User: The target is Immunity protein 50, from Bacillota.

Target sequence: MSELIETLNLLWAGSIKRIDFNLLKHSISLDIEVIENASVLKYEVIFEGVSAYFFSNNEGDERLQIEPYDEGDYLELTSIHYIKEGIGNIIIESQREKWTKNWYASANFVLEIWSSYLFIEAKSLSVNGRTFKA

Starting binder: NIIEEILEAIIDILREIIRELKRAMYKLYKNIEDEELREEFSELRNIYKEVYKLYREFEDLLDEERRRNR

Modelled complex:
Amino acid sequence: MSELIETLNLLWAGSIKRIDFNLLKHSISLDIEVIENASVLKYEVIFEGVSAYFFSNNEGDERLQIEPYDEGDYLELTSIHYIKEGIGNIIIESQREKWTKNWYASANFVLEIWSSYLFIEAKSLSVNGRTFKA
Amino acid sequence: NIIEEILEAIIDILREIIRELKRAMYKLYKNIEDEELREEFSELRNIYKEVYKLYREFEDLLDEERRRNR
């Protein structure tokens, strides 16, 4: 488990080149470039057994301020954390749609992408083909 | 409570430092083919990671202080 955390720490402040969500295969993949010791290192990060995810562009009402992404811009993976016990329940509780409270999940991976957050509940993670069970 | 206010001020300063580091890294990244700028980016990235770690530690301290005062 500490080797997973050490591996994730290699990704911090990396540039996200691609994110793919494949809901039918229950996977989320990222291509990340990291510049370390003046060298460009490339990482393929694949979450498998994805049961839930939640994305927010920003906090509160700031989430509505959407700026266009320019090709080649530095889209930063600010941080990525593994939380073995999860962050607790994420519950959709609508005042108008009462059935939404039956939809809940947790997340054991938390990605900060600039001011955005991506919460992922997944069974495993692979980094450049090396698989870690979560 | 004065301890909470001090911690909040430190956290605000660390956020500003992180923001400036991100801006500098962004500018360097636009010229990442230049080896000298890649080296500078790498150095800033190392500093950024340490400052972010410190910021998180102070966030944890603030959370503990708020629990103590309930």
């Amino acid at each position: 488990m500490s080797e997973l955390i050490e591996t994730l720490n290699l990704l911090w402040a990396g540039s996200i080149k691609r994110i793919d969500f494949n809901l039918l295969k229950h996977s989320i993949s990222l291509d990340i470039e990291v510049i370390e010791n003046a060298s460009v290192l490339k990482y393929e990060v694949i979450f498998e057994g994805v049961s839930a995810y939640f994305f927010s562009n920003n906090e509160g009402d700031e989430r509505l301020q959407i700026e266009p992404y320019d090709e080649g811009d530095y889209l930063e993976l600010t941080s990525i954390h593994y939380i073995k016990e999860g962050i607790g329940n994420i519950i959709i509780e609508s005042q108008r749609e009462k059935w939404t409270k039956n939809w809940y999940a947790s997340a054991n991976f938390v990605l900060e992408i600039w001011s955005s957050y991506l919460f992922i509940e997944a069974k495993s993670l692979s980094v450049n083909g090396r698989t870690f069970k979560a | 409570n004065i301890i909470e206010e001090i911690l909040e001020a430190i956290i605000d300063i660390l956020r500003e430092i992180i923001r400036e580091l991100k801006r500098a890294m962004y500018k360097l990244y636009k010229n990442i083919e230049d080896e000298e700028l890649r080296e500078e980016f790498s150095e800033l990235r190392n500093i950024y990671k340490e400052v972010y770690k410190l910021y998180r530690e102070f966030e944890d301290l603030l959370d503990e202080e708020r629990r103590r005062n309930r």

Advisor: All structures and binding effects described here are computed predictions, not measurements.

User: Does E33F make this a better binder?

Advisor: No, a worse one is predicted. The binder's loop residue Glu33 has no steady target contact, yet with phenylalanine there the model finds no reliable pose. The contacts don't explain why. The starting design remains the template.

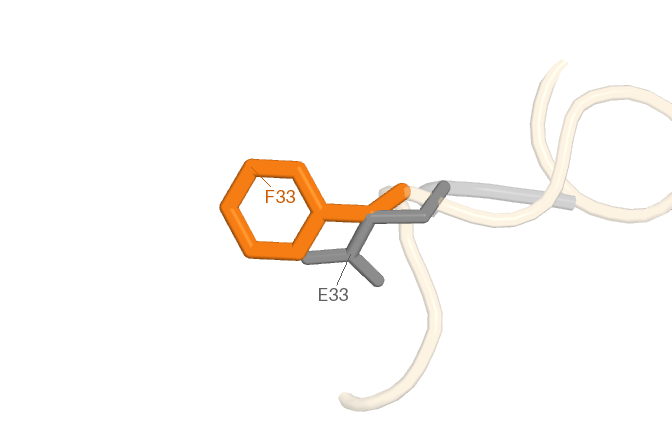
E33F, with no target residue near enough to draw; close-ups show old side chains gray, new ones orange and target residues blue. Throughout, dashed lines are the polar contacts of just the one model drawn; a bond that most other predictions lack is treated as absent in the text.

User: After K22L/E33F/R38Y, does it bind more or less avidly?

Advisor: Less avidly, the prediction suggests, with no trustworthy pose. The binder's Lys22, in helix 1, forms a salt bridge with target Glu76, which leucine cannot do. Its Arg38, in helix 2, hydrogen-bonds to the target's Ala38 backbone. E33F already fares poorly alone, so neither other mutation can be singled out.

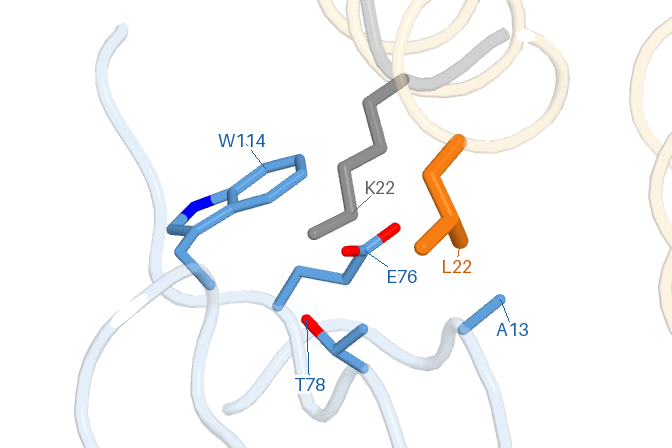
K22L beside target Glu76, Thr78 and Trp114.

User: Will R38Q/R45K let it engage the target more strongly?

Advisor: No, less strongly in the model, and its placement is uncertain. The binder's Arg45, in helix 2, hydrogen-bonds to the backbone of target Leu10 and Trp12. Lysine keeps the charge but lacks the branched guanidinium group that may bridge them. Losing Arg38 could also matter.

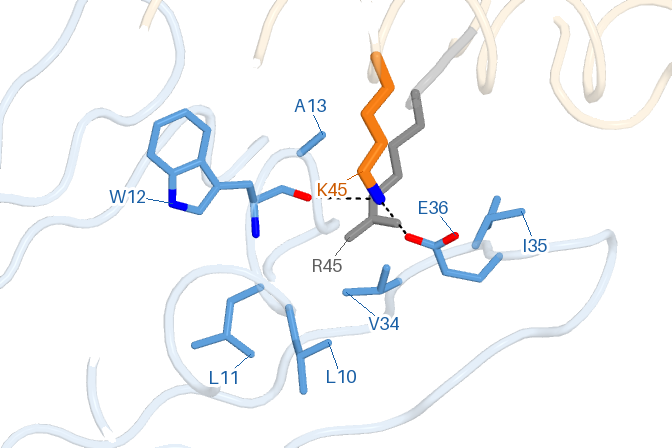
R45K near target Leu10, Trp12 and Val34.

User: Does R45H alone improve the binder?

Advisor: No, it is predicted to be worse, without a dependable pose. Histidine is probably too short to reach those backbone groups while lying against target Ala13 and Val34, as arginine does.

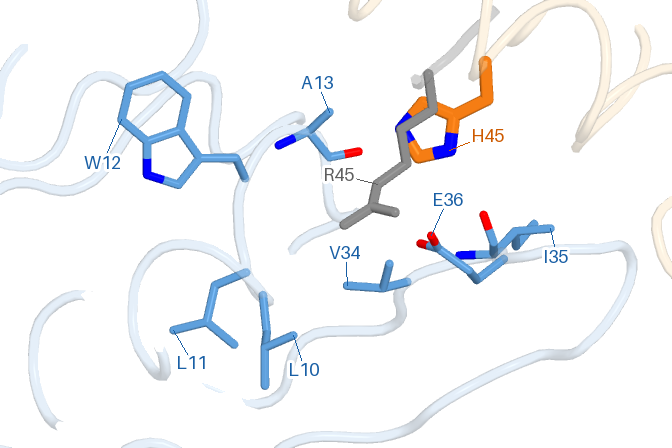
R45H near target Leu10, Trp12 and Ala13.

User: After R38N/S42P, is binding more or less avid?

Advisor: Less avid, by prediction, and no clear pose emerges. The binder's Ser42 hydrogen-bonds to the backbone of target Asn37 and Ala38. Proline lacks its hydroxyl and may distort helix 2, while asparagine shortens the reach of position 38. Either could loosen the hold on this target loop.

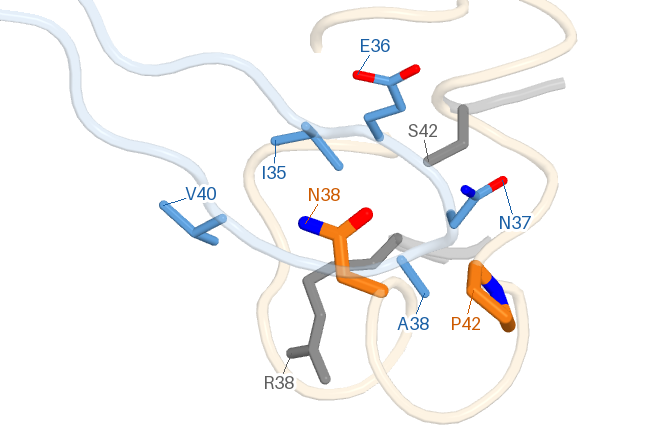
R38N/S42P laid onto the template's pose, beside target Glu36, Asn37 and Ala38.

User: Will Y29E strengthen engagement?

Advisor: No, weaker engagement is expected, with the pose unresolved. The binder's Tyr29, in helix 1, rests against target Ile35 and Tyr74 and hydrogen-bonds to Ser15 and Lys17. A charged glutamate probably suits that largely hydrophobic resting place poorly.

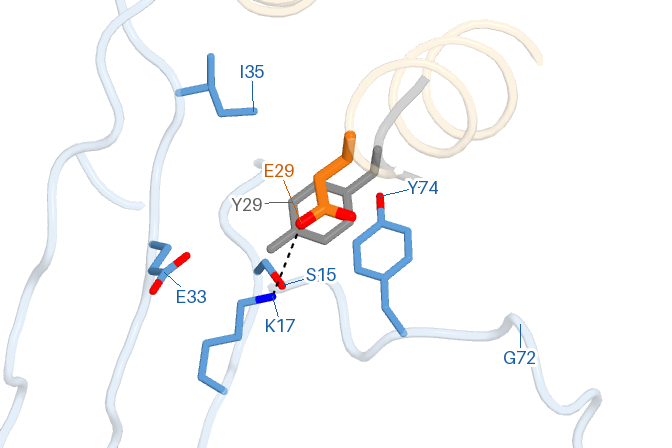
Y29E among target Ser15, Lys17, Ile35 and Tyr74.

User: Does E39I/S42Y/K49Y make a better binder?

Advisor: No, a worse one, computed without a convincing pose. In the binder's helix 2, Glu39 only grazes the target, Ser42 sits against target Glu36, and Lys49 hydrogen-bonds to the target's Asn9 backbone and lies on Trp12. Bulky tyrosines may not fit, but the effects cannot be separated.

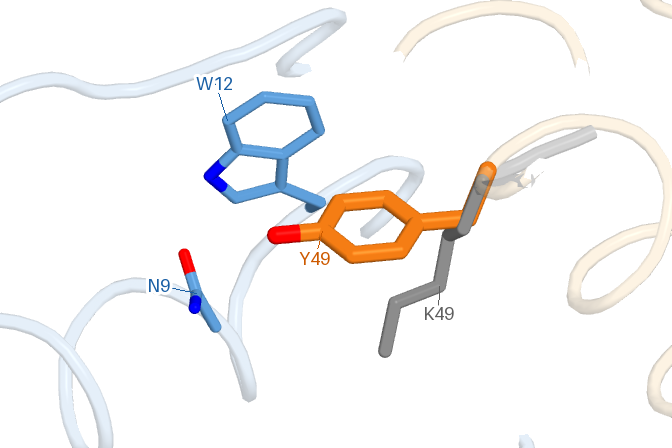
K49Y laid onto the template's pose, beside target Asn9 and Trp12.

User: After R45L, does it bind more or less avidly?

Advisor: Less avidly, the model indicates, again with uncertain placement. Leucine's side chain cannot hydrogen-bond to the target backbone, so hydrophobic packing alone seems insufficient to replace the binder's Arg45.

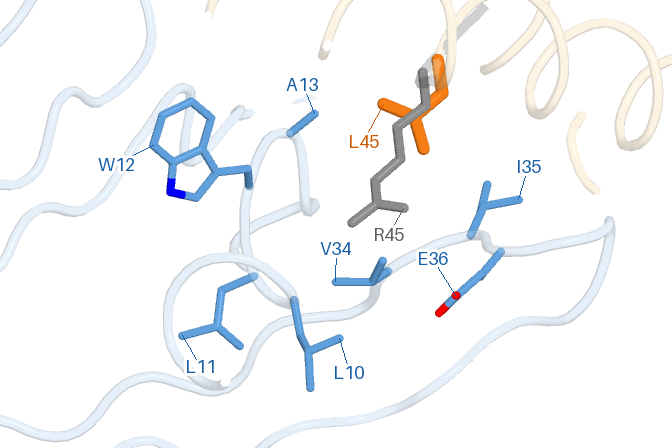
R45L near target Leu10, Trp12 and Val34.

User: Will K22L/Y52K let it engage more strongly?

Advisor: No, less strongly by prediction, and no pose is credible. The binder's Tyr52, in helix 2, contacts target Trp12, Thr78 and Ser79 and hydrogen-bonds to Glu112. Lysine may cover that surface poorly, but the Lys22 salt bridge is also removed, so the cause is ambiguous.

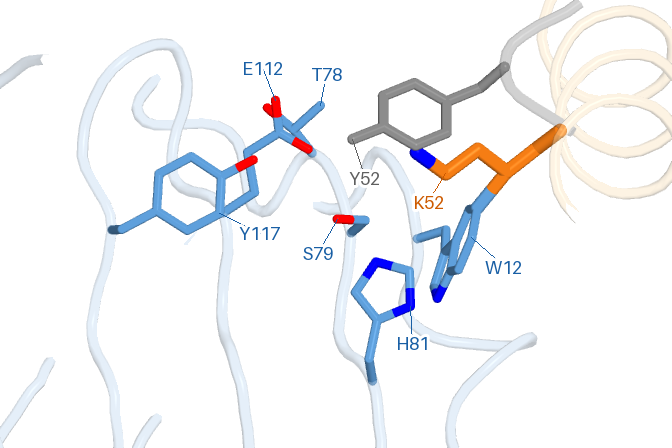
Y52K near target Trp12, Thr78 and Glu112.

User: Does Y52L/R56L make it a better binder?

Advisor: Yes, it is predicted to, and this design becomes the template. The binder's Leu52 keeps contact with target Trp12 and Thr78 but gives up the Glu112 hydrogen bond. Nearby, Arg56 only brushes target Ser79 and His81, whereas Leu56 settles against Trp12. The binder's Tyr48 also gains a hydrogen bond to target Glu76. Hydrophobic cover for the tryptophan plausibly helps, though neither mutation is tested alone.

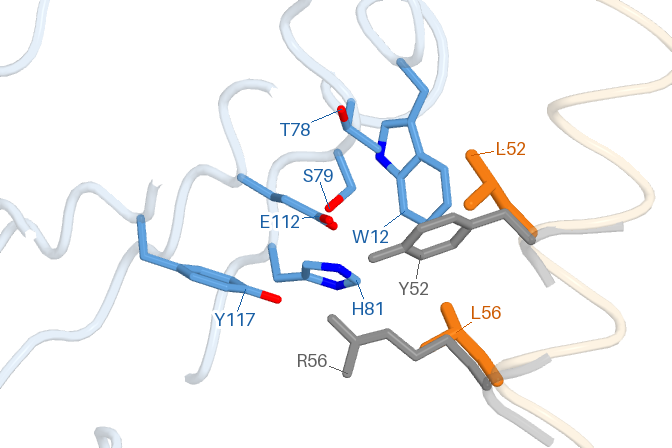
Y52L/R56L around target Trp12, Thr78 and Ser79.

User: After Y26M/F41I, does it bind more or less avidly?

Advisor: Apparently neither; predicted binding looks unchanged, and the template stays. In helix 1, Met26 retains Tyr26's contact with target Trp114 but loses its hydrogen bond to Asp73. In helix 2, Ile41 retains Phe41's contact with target Ile35 but not Tyr74. New contacts from the binder's Ser42 and Arg45 to target Ile35 may compensate.

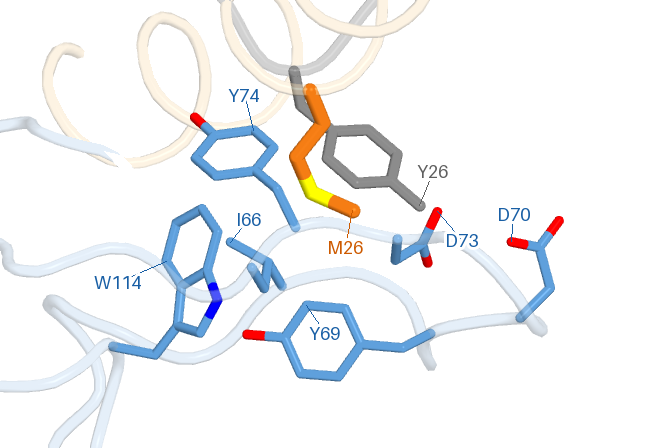
Y26M near target Asp73, Tyr74 and Trp114.

User: Will Y29M/R38M/R45I give stronger engagement?

Advisor: No, far weaker engagement is predicted, with no reliable pose. These mutations strip the hydrogen-bonding groups from the binder's Tyr29, Arg38 and Arg45. R45I is a likely contributor, since histidine and leucine each fare poorly there, but this says little about Y29M itself.

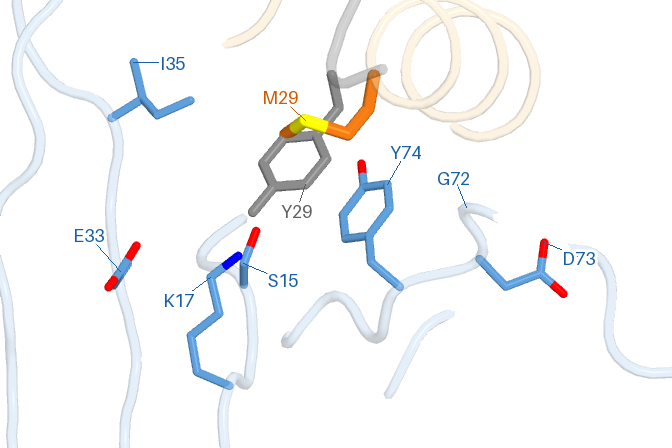
Y29M among target Ser15, Ile35 and Tyr74.

User: Does L52F make a better binder?

Advisor: No, the model favors the template. Phe52 still meets target Trp12 but trades Thr78 for Ser79, and the binder's Tyr48 switches its hydrogen bond from target Glu76 to the Thr78 backbone. The smaller leucine may let helix 2 seat better.

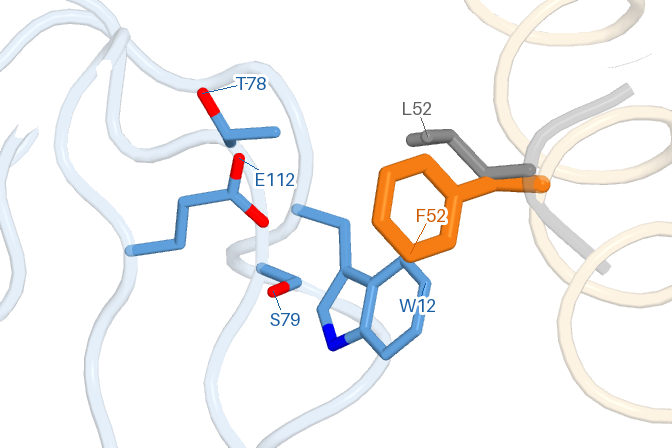
L52F beside target Trp12, Thr78 and Ser79.

User: After D34K, is binding more or less avid?

Advisor: Apparently neither; the prediction is about the same, so the template stays. Neither aspartate nor lysine at this binder loop position touches the target steadily, which may explain why reversing the charge matters little despite contact shifts elsewhere.

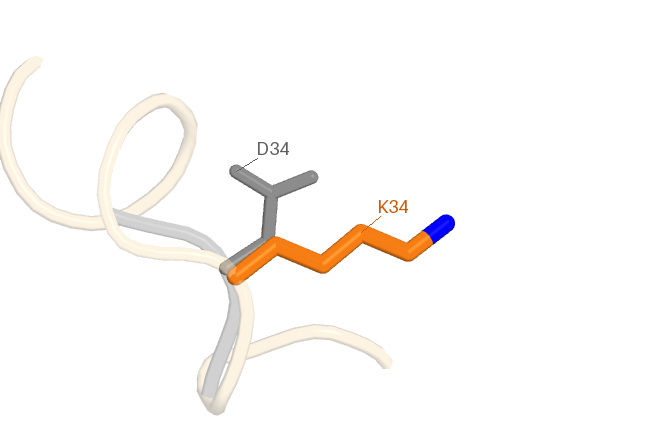
D34K, with no target residue near enough to draw.

User: Will Y26R let it engage more strongly?

Advisor: Yes, far more strongly in the prediction, and this becomes the template. Where the binder's Tyr26 hydrogen-bonds to target Asp73, Arg26 forms a salt bridge and also hydrogen-bonds to the backbone of Glu67 and Pro68. A long, positive side chain seems well matched to this acidic loop. The binder's Arg23 gains a salt bridge to target Glu67, and its Arg15 bonds to the target's Arg63 backbone.

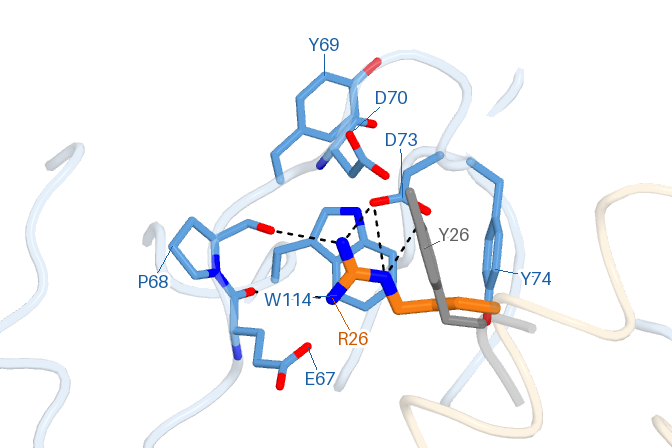
Y26R beside target Glu67, Pro68 and Asp73.

User: Does Y29M/K30R/L56Y make a better binder?

Advisor: Yes, by prediction, and it becomes the template. The binder's Met29 keeps the packing against target Ile35 and Tyr74, so Tyr29's hydrogen bonds appear dispensable. Position 30 only skims the target as lysine or arginine. Tyr56 keeps Leu56's contact with target Trp12, reaches His81, and hydrogen-bonds to Ser79 and Glu112. That is a plausible source of the gain, but no design isolates it.

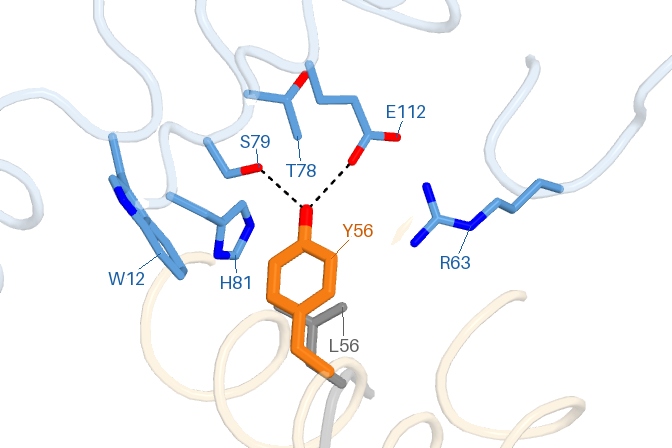
L56Y among target Trp12, Ser79, His81 and Glu112.

User: After D12E/E33F/D34K, does it bind more or less avidly?

Advisor: Far less avidly, the model suggests, so the template stays. None of these binder positions, in helix 1 and the loop, contacts the target steadily before or after. Yet the binder's Arg15, Ile18 and Arg19 lose contacts with target Arg63 and Leu64. E33F is a suspect given its result alone, but the mechanism is unclear.

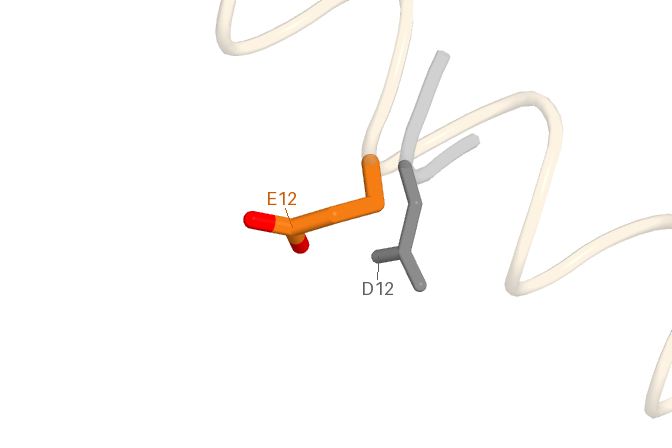
D12E, with no target residue near enough to draw.

User: Which design is best overall?

Advisor: The one carrying Y26R/Y29M/K30R/Y52L/R56Y relative to the start. It is predicted to bind far better than the starting design, with a confidently modelled interface.

Final binder: NIIEEILEAIIDILREIIRELKRAMRKLMRNIEDEELREEFSELRNIYKEVLKLYYEFEDLLDEERRRNR

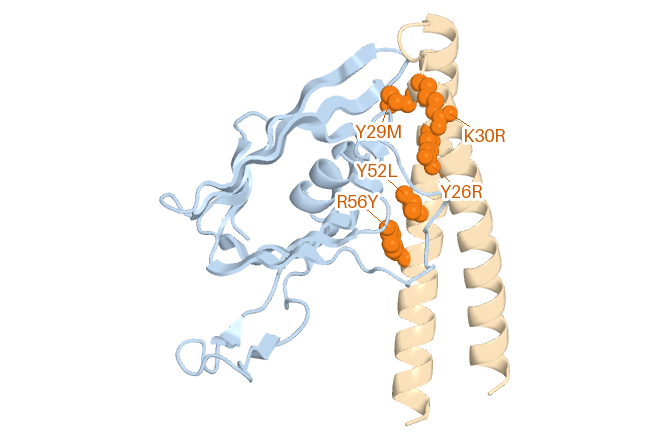
The final complex, with the target pale blue, the binder pale orange and side chains differing from the start as orange spheres.

User: What does this target want from a binder?

Advisor: The predictions favor positive, hydrogen-bonding side chains along helix 1, facing the target's loop from Glu62 to Tyr74. Arg26 has the clearest support, and the binder's Arg15, Arg19 and Arg23 join it, while Lys22 pairs with target Glu76.

On helix 2, they favor keeping Arg45 for its bonds to the target backbone. Binder residues Arg38, Ser42 and Lys49 make similar bonds, though they are only changed in combinations. Around target Trp12, the preferred pairing is a compact leucine at binder position 52 and a tyrosine at 56, which offers both packing and polar bonds. Hydrophobic side chains at binder positions 29 and 41 cover target Ile35 and Tyr74.

The predictions argue against replacing the binder's Arg45, putting glutamate at 29 or enlarging Leu52 to phenylalanine. They also disfavor phenylalanine at 33, even though that position makes no steady target contact.